The target, a lipocalin/cytosolic fatty-acid binding domain-containing protein from Bacteroidota: MKSFSITLFIMLSLIACSPTTKLPTVSELDITKYAGTWYEIARFNHRFEKDLECVTATYTLLENGKIEVLNKGHLIADNTKIKEIVGKAWVADVEFPGQLKVQFFWPFAAPYYVFYLDSNYQTALVGTPSRGYFWMLSKTPTIEETTYNQLVEIAKQNGFDTSKLSKVKQNCK

The starting binder, a 115-residue nanobody: EVQLVESGGGLVQAGESLRLSCAASGSLSDFLAAGWYRQPPGKQREGVAAIDKDLETGYAESVKGRFAISKANAKNTVYLQMNSLRPEDTAVYYCKVLKDDVDYWGQGTQVTVSS

Predicted starting complex, target first:
Amino acid sequence: MKSFSITLFIMLSLIACSPTTKLPTVSELDITKYAGTWYEIARFNHRFEKDLECVTATYTLLENGKIEVLNKGHLIADNTKIKEIVGKAWVADVEFPGQLKVQFFWPFAAPYYVFYLDSNYQTALVGTPSRGYFWMLSKTPTIEETTYNQLVEIAKQNGFDTSKLSKVKQNCK
Amino acid sequence: EVQLVESGGGLVQAGESLRLSCAASGSLSDFLAAGWYRQPPGKQREGVAAIDKDLETGYAESVKGRFAISKANAKNTVYLQMNSLRPEDTAVYYCKVLKDDVDYWGQGTQVTVSS
Repeated sequence: MKSFSITLFIMLSLIACSPTTKLPTVSELDITKYAGTWYEIARFNHRFEKDLECVTATYTLLENGKIEVLNKGHLIADNTKIKEIVGKAWVADVEFPGQLKVQFFWPFAAPYYVFYLDSNYQTALVGTPSRGYFWMLSKTPTIEETTYNQLVEIAKQNGFDTSKLSKVKQNCK
Repeated sequence: EVQLVESGGGLVQAGESLRLSCAASGSLSDFLAAGWYRQPPGKQREGVAAIDKDLETGYAESVKGRFAISKANAKNTVYLQMNSLRPEDTAVYYCKVLKDDVDYWGQGTQVTVSS
């Protein structure tokens, strides 16, 4: 079973020690306010992003109600080189507006759970139900240290292993 | 950096089968996903089948139960088995892979299904 369906059974293999608790998500999310460019302040490193800095995600509301996703980053080894990927996102169930799907390679979609969003849409915490993926997002390229520390505590309280956090450089030209 | 070469297309009668192959330069185990797209005459390119790094598969509704995608890592090759072919399956078929957030495309192979 553990090698059978990695996206599904990685989350099930964590149950062998204790069940992964449900990740509560924001009860409201106004896509028109969420749209625009977000800076990645911190993340869990995975093979997609571990070599990137100055990472942004730009969300554009489409006429069909879906969201175009443009993820952009600069290679750490050579920050004049930019990597981009375009995908789509949508709310899978209107009763759970903070639970989105993101797709970069048809037909595969990954969960995008907004579990924290401040009332002014300036900072957000995004992750997966397994807590294996995490992003700290901001509408500004830097945030106050006290705000950063508060967001880290919120992530910890929601079951994310904050020892895995990596801050992301955002001072590229 | 990644090169993809499709083969196995051709002209067949409705109801027959074809197997498409996509040979990749580099290791398939490094790809996050691989898939097949097709462009029917005068229409937009559409997804047909895909397989991810965990061997989970997905299919367009129009081909479910007739087409099967697989990969052989030892041969660095992605396959599309196409059974019970129909005239509407006529298209140029393209292989696509995702590696390091970059999409790579093959040149395409023509499949023509006559009634």

Numbering runs sequentially along each chain, without an antibody scheme. The structures and binding effects described here are all computed, not measured.

The site combines target loops carrying the aromatics F48, F105, W106 and F108 with a stretch of strand around I85. Binder A33, A50, K96 and L98 gather around target F105, while binder A33, A50 and D52 meet target F108. Binder L32 rests on target F48, binder A60 on target W106, and binder L98 and D101 on target I85. Each design is made from the best so far, the baseline.

## Design 1: D101F and V102S

Both substitutions fall in CDR3, where D101 lies against target I85 and V102 has no stable contact. The pair is predicted to enhance affinity and becomes the baseline.

F101 spreads across target F48, E49, L52, N71, K72 and K83 through I85, while S102 only grazes target K83 and binder L32 eases off target F48. The ring probably supplies the gain by covering nonpolar surface that suits a carboxylate poorly, although neither substitution is tested alone.

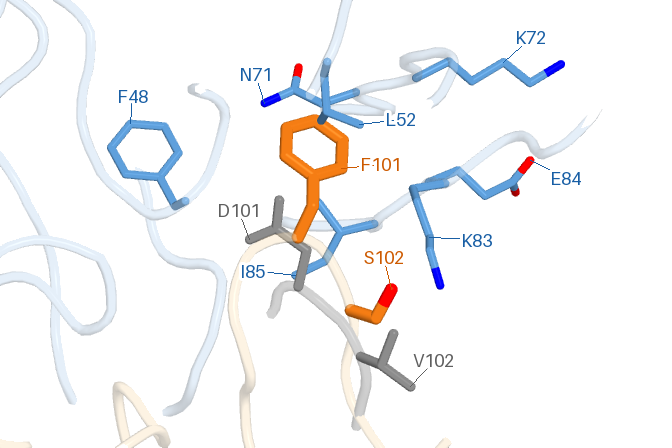
D101F and V102S, with old side chains gray and new ones orange, beside target residues including F48, L52 and I85 in blue. In every panel, a dashed line is a polar contact in that particular model; the discussion ignores those that don't recur across predictions.

## Design 2: L98M

CDR3 residue L98 sits against target F105. In the model, L98M appears to have little effect on binding, so leucine stays. Methionine keeps that contact and adds target I85 and F104, but its greater flexibility may offset the extra reach.

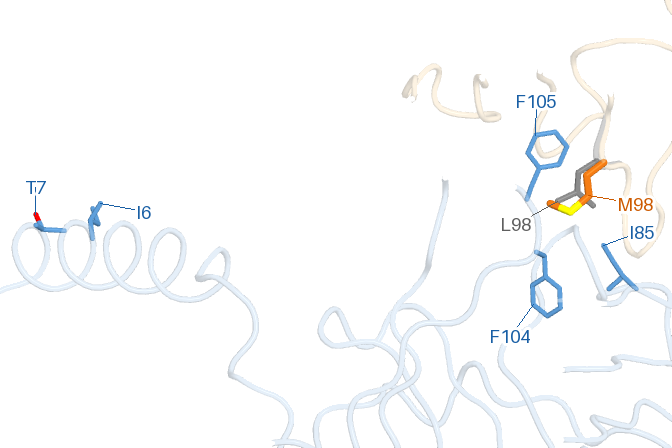
L98M beside target I85, F104 and F105.

## Design 3: D30E and E56D

D30 in CDR1 forms a salt bridge with target R47, and E56 in CDR2 brushes target F4 and F108. With the two acids exchanged, predicted binding persists at about the same strength, and the baseline stands. E30 loses the bridge and D56 only grazes target F108. The bridge seems to be worth little, as is common when water competes for the charges.

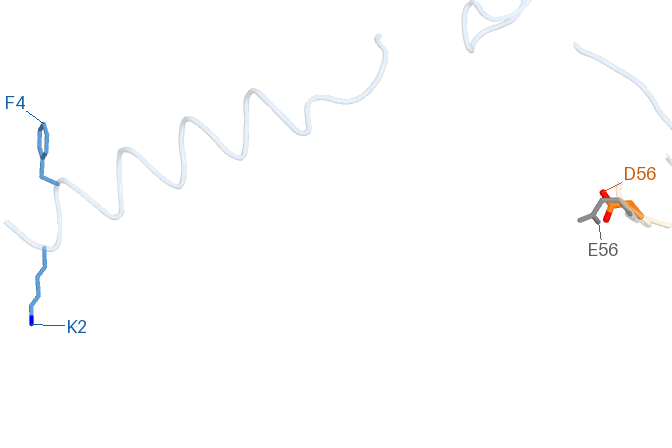
E56D with target K2 and F4.

## Design 4: A50M and T57R

In CDR2, A50 nestles against target F105 and F108, and T57 lightly touches the latter. These substitutions are expected to weaken the complex greatly and are dropped. The binder can no longer be placed with confidence, so there are no new contacts to read. Methionine may overfill the alanine's space, but this design cannot separate that from an effect of the arginine.

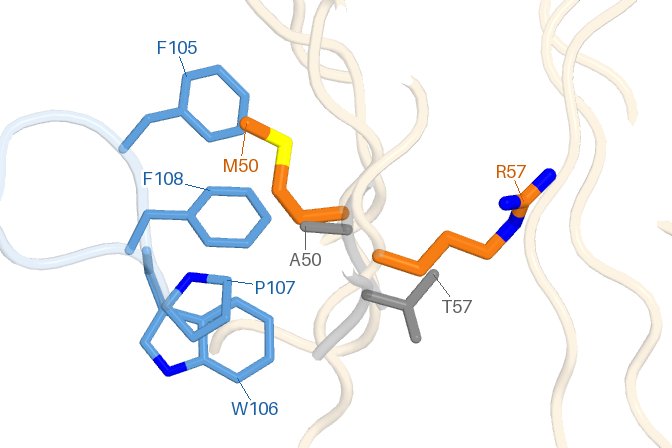
A50M and T57R with the target loop from F105 to F108.

## Design 5: G58I and F101R

G58 in CDR2 skims target W106, P107 and F108, while F101 covers the broad patch between target F48 and I85. Given these substitutions, predicted binding drops sharply, and neither is kept.

R101 retains target F48 and L52 and forms a salt bridge with target E49, but leaves the strands. I58 presses on target P107 and F108, binder Y37 hydrogen-bonds to the backbone of target W106, and binder A50 trades target F105 for W106. The new polar bonds apparently cannot repay the lost packing, though either substitution could be responsible.

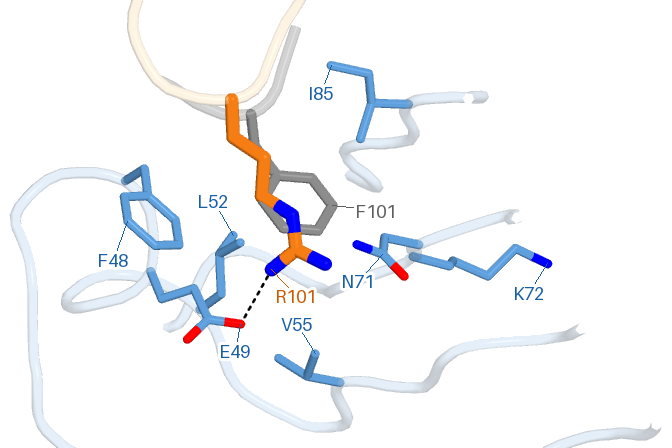
F101R among target residues including F48, E49, L52 and I85.

## Design 6: G35W and L98A

Both positions face target F105, G35 glancingly from CDR1 and L98 more closely from CDR3. This binder is predicted to underperform the baseline by a wide margin and is set aside.

W35 contacts target F105 and W106 and hydrogen-bonds to the latter's backbone, but A98 loses its hold and the binder shifts. Binder A33 comes off target F105 and F108, and binder A50 swaps target F105 for P107. The indole may wedge the surfaces apart just as the shorter residue at 98 removes support.

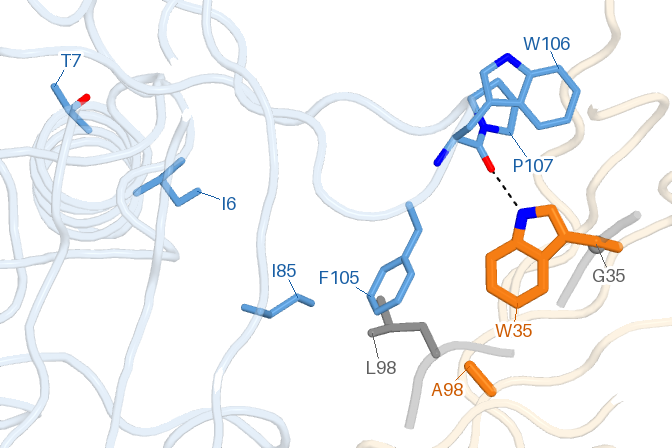
G35W and L98A near target I85, F105, W106 and P107.

## Design 7: D30Y

Here the CDR1 aspartate paired with target R47 becomes aromatic. D30Y is computed to be roughly affinity-neutral and is not adopted. The tyrosine lies against the same arginine, suggesting that one modest interaction replaces another.

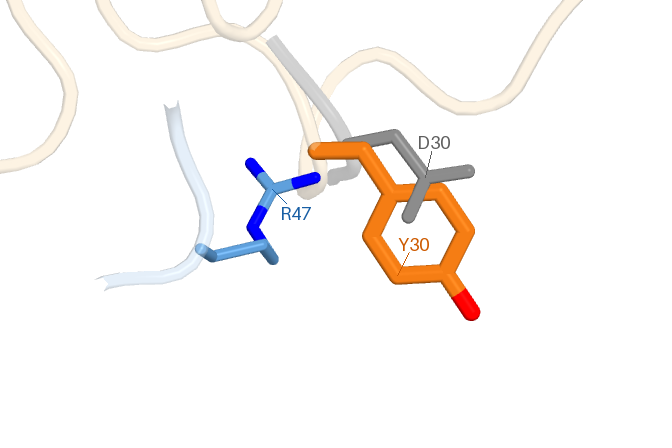
D30Y beside target R47.

## Design 8: A50L

This substitution changes only the CDR2 alanine that meets target F105 and F108. In the prediction, A50L appears to impair binding severely, so alanine stays. No reliable placement emerges, just as with the design containing A50M. Leucine and methionine are both hydrophobic, so size is the likely problem: the target's rings seem to leave room for little more than a methyl group.

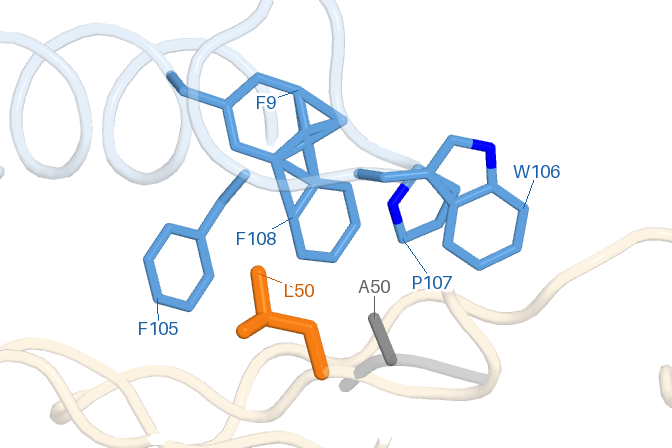
A50L with target F105, W106, P107 and F108.

## Design 9: L32I and K53L

L32 in CDR1 grazes target F48, and K53 in CDR2 has no lasting contact. Modelled binding strength holds about steady, leaving the baseline in place.

I32 settles against target R47 and F48, and L53 brushes that arginine. Binder F101 adds contact with target V55 and a backbone hydrogen bond to target I85, but binder D100 approaches the like-charged target D51. That repulsion may cancel the gains.

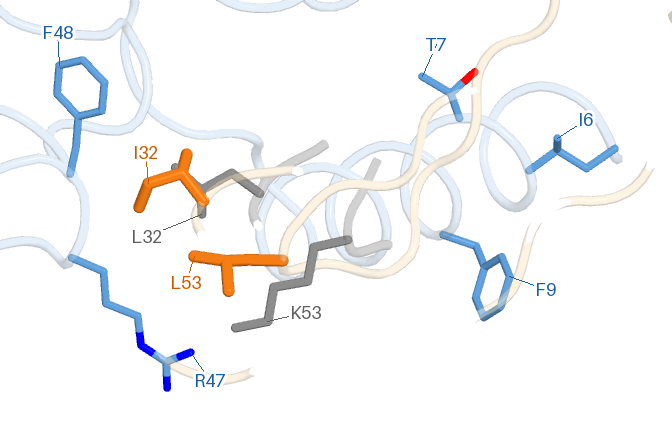
L32I and K53L near target R47 and F48.

## Design 10: K96W and D100Y

In CDR3, K96 lies along target F105, and D100 lightly touches target R47 and F48. The pair is expected to weaken the complex substantially and is discarded.

W96 still meets target F105 and Y100 only skims target R47, but the binder moves. Binder A33 loses target F108, binder A50 loses target F105, and binder F101 loses target F48. Added bulk probably displaces the established packing, though the two rings cannot be judged separately.

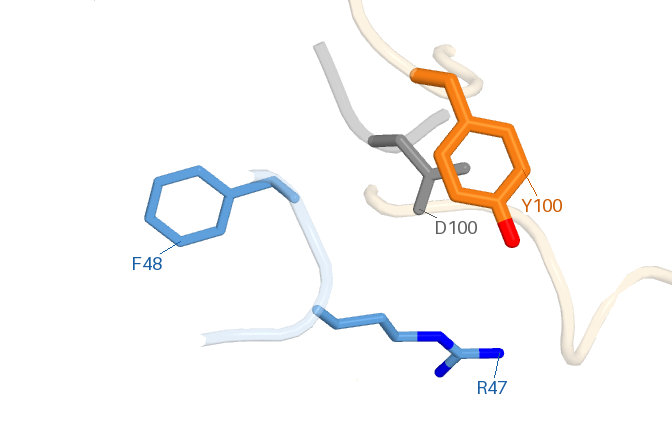
D100Y with target R47 and F48.

## Design 11: D54L and E56M

Of these CDR2 acids, D54 makes no consistent contact and E56 just reaches target F4 and F108. With both made hydrophobic, predicted binding stays about level, and the baseline is retained.

L54 finds no partner and M56 only brushes target F108. Binder K53 moves near the like-charged target R47, and binder A60 leaves target W106. The substituted positions seem too peripheral for hydrophobic side chains to bury much surface.

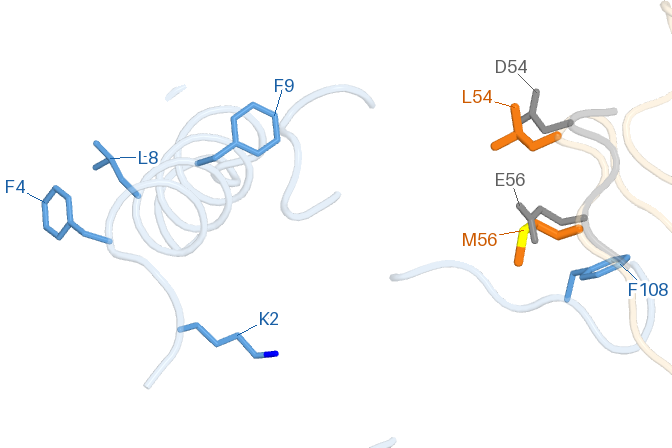
D54L and E56M with target residues including F4, F9 and F108.

## Design 12: D30L and F101E

Binder D30 pairs with target R47, while binder F101 spans the target's F48 loop and neighbouring strands. The design is predicted to bind less well than the baseline and is not carried forward.

L30 hardly reaches target R47, and E101 keeps only target F48, which binder L32 also regains. Since position 30 tolerated other replacements, losing the ring at 101 is the likelier cause. Aspartate, arginine and glutamate all cover less of this patch than phenylalanine.

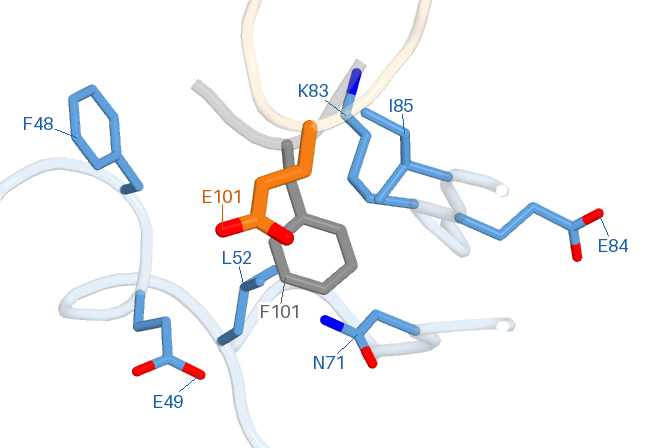
F101E among target residues including F48, E49, L52 and I85.

## Design 13: L32Y

L32 in CDR1 makes only glancing contact with target F48. L32Y is predicted to be essentially affinity-neutral, and leucine remains. Tyrosine finds no stable partner, suggesting that this position contributes little in the current baseline.

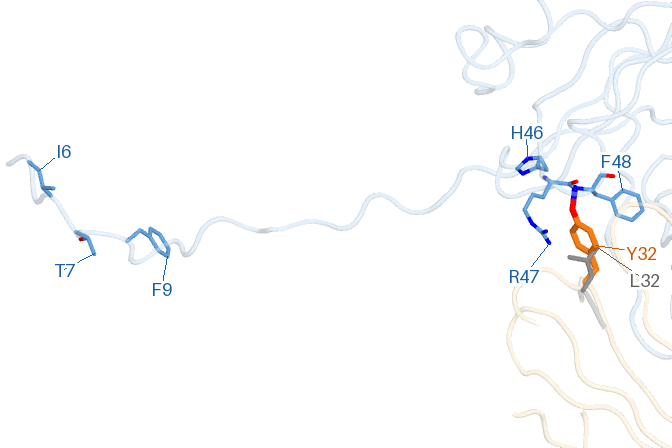
L32Y with target H46, R47 and F48.

## Design 14: A34M and D52N

A34 in CDR1 grazes target F105, and D52 in CDR2 rests on target F108. Together the substitutions appear to improve modelled binding, and both enter the baseline.

M34 and N52 make the same contacts as their predecessors, so these do not explain the gain. A neutral amide may be easier to bury against a ring than a carboxylate, or methionine may steady the nanobody internally, but neither effect is isolated.

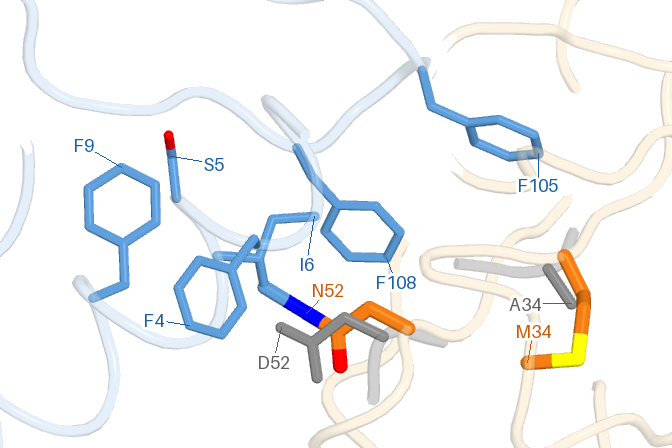
A34M and D52N near target F105 and F108.

## Design 15: D100G

In the updated baseline, CDR3 residue D100 lies against target F48. With D100G, the predicted strength of binding grows, and the substitution is kept.

Glycine itself scarcely touches that ring, but binder L32 now engages target F48, binder L98 reaches target I85, and binder F101 adds target V55. Removing the charge and freeing the backbone probably lets these hydrophobic side chains settle more closely.

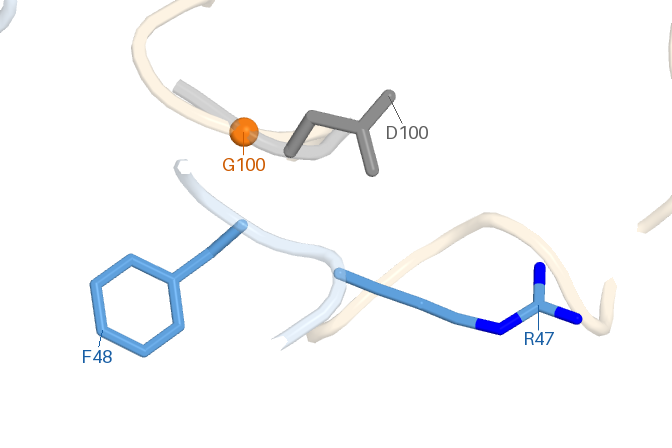
D100G beside target R47 and F48.

## What the target wants

The best design carries A34M, D52N, D100G, D101F and V102S. Its interface is confidently modelled, and it is predicted to bind far better than the start.

Its sequence: EVQLVESGGGLVQAGESLRLSCAASGSLSDFLAMGWYRQPPGKQREGVAAINKDLETGYAESVKGRFAISKANAKNTVYLQMNSLRPEDTAVYYCKVLKGFSDYWGQGTQVTVSS

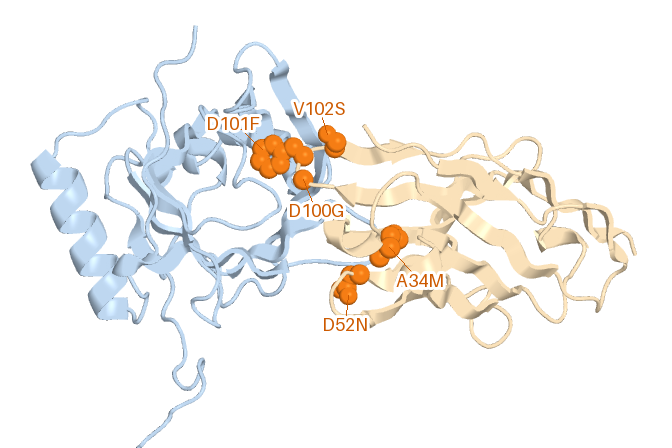
The final complex, with the target pale blue, the binder pale orange and the side chains that differ from the start as orange spheres.

The predictions favor a binder that holds two largely nonpolar patches. Between target F48 and I85, they prefer phenylalanine at binder position 101, helped by glycine at 100. Around target F105 and F108, they favor a close fit built from the binder's small A33 and A50, with K96 and leucine or methionine at 98 alongside. Binder M34 and N52 are supported only as a pair.

Binder positions 30, 32, 53, 54 and 56 tolerate change with no clear predicted benefit. The things to avoid are a larger side chain at 50 and, on the less direct evidence of paired substitutions, charge at 101, truncation at 98 and tryptophan at 35 or 96. In these models, a new salt bridge or hydrogen bond does not make up for disturbed packing against the target's aromatic rings.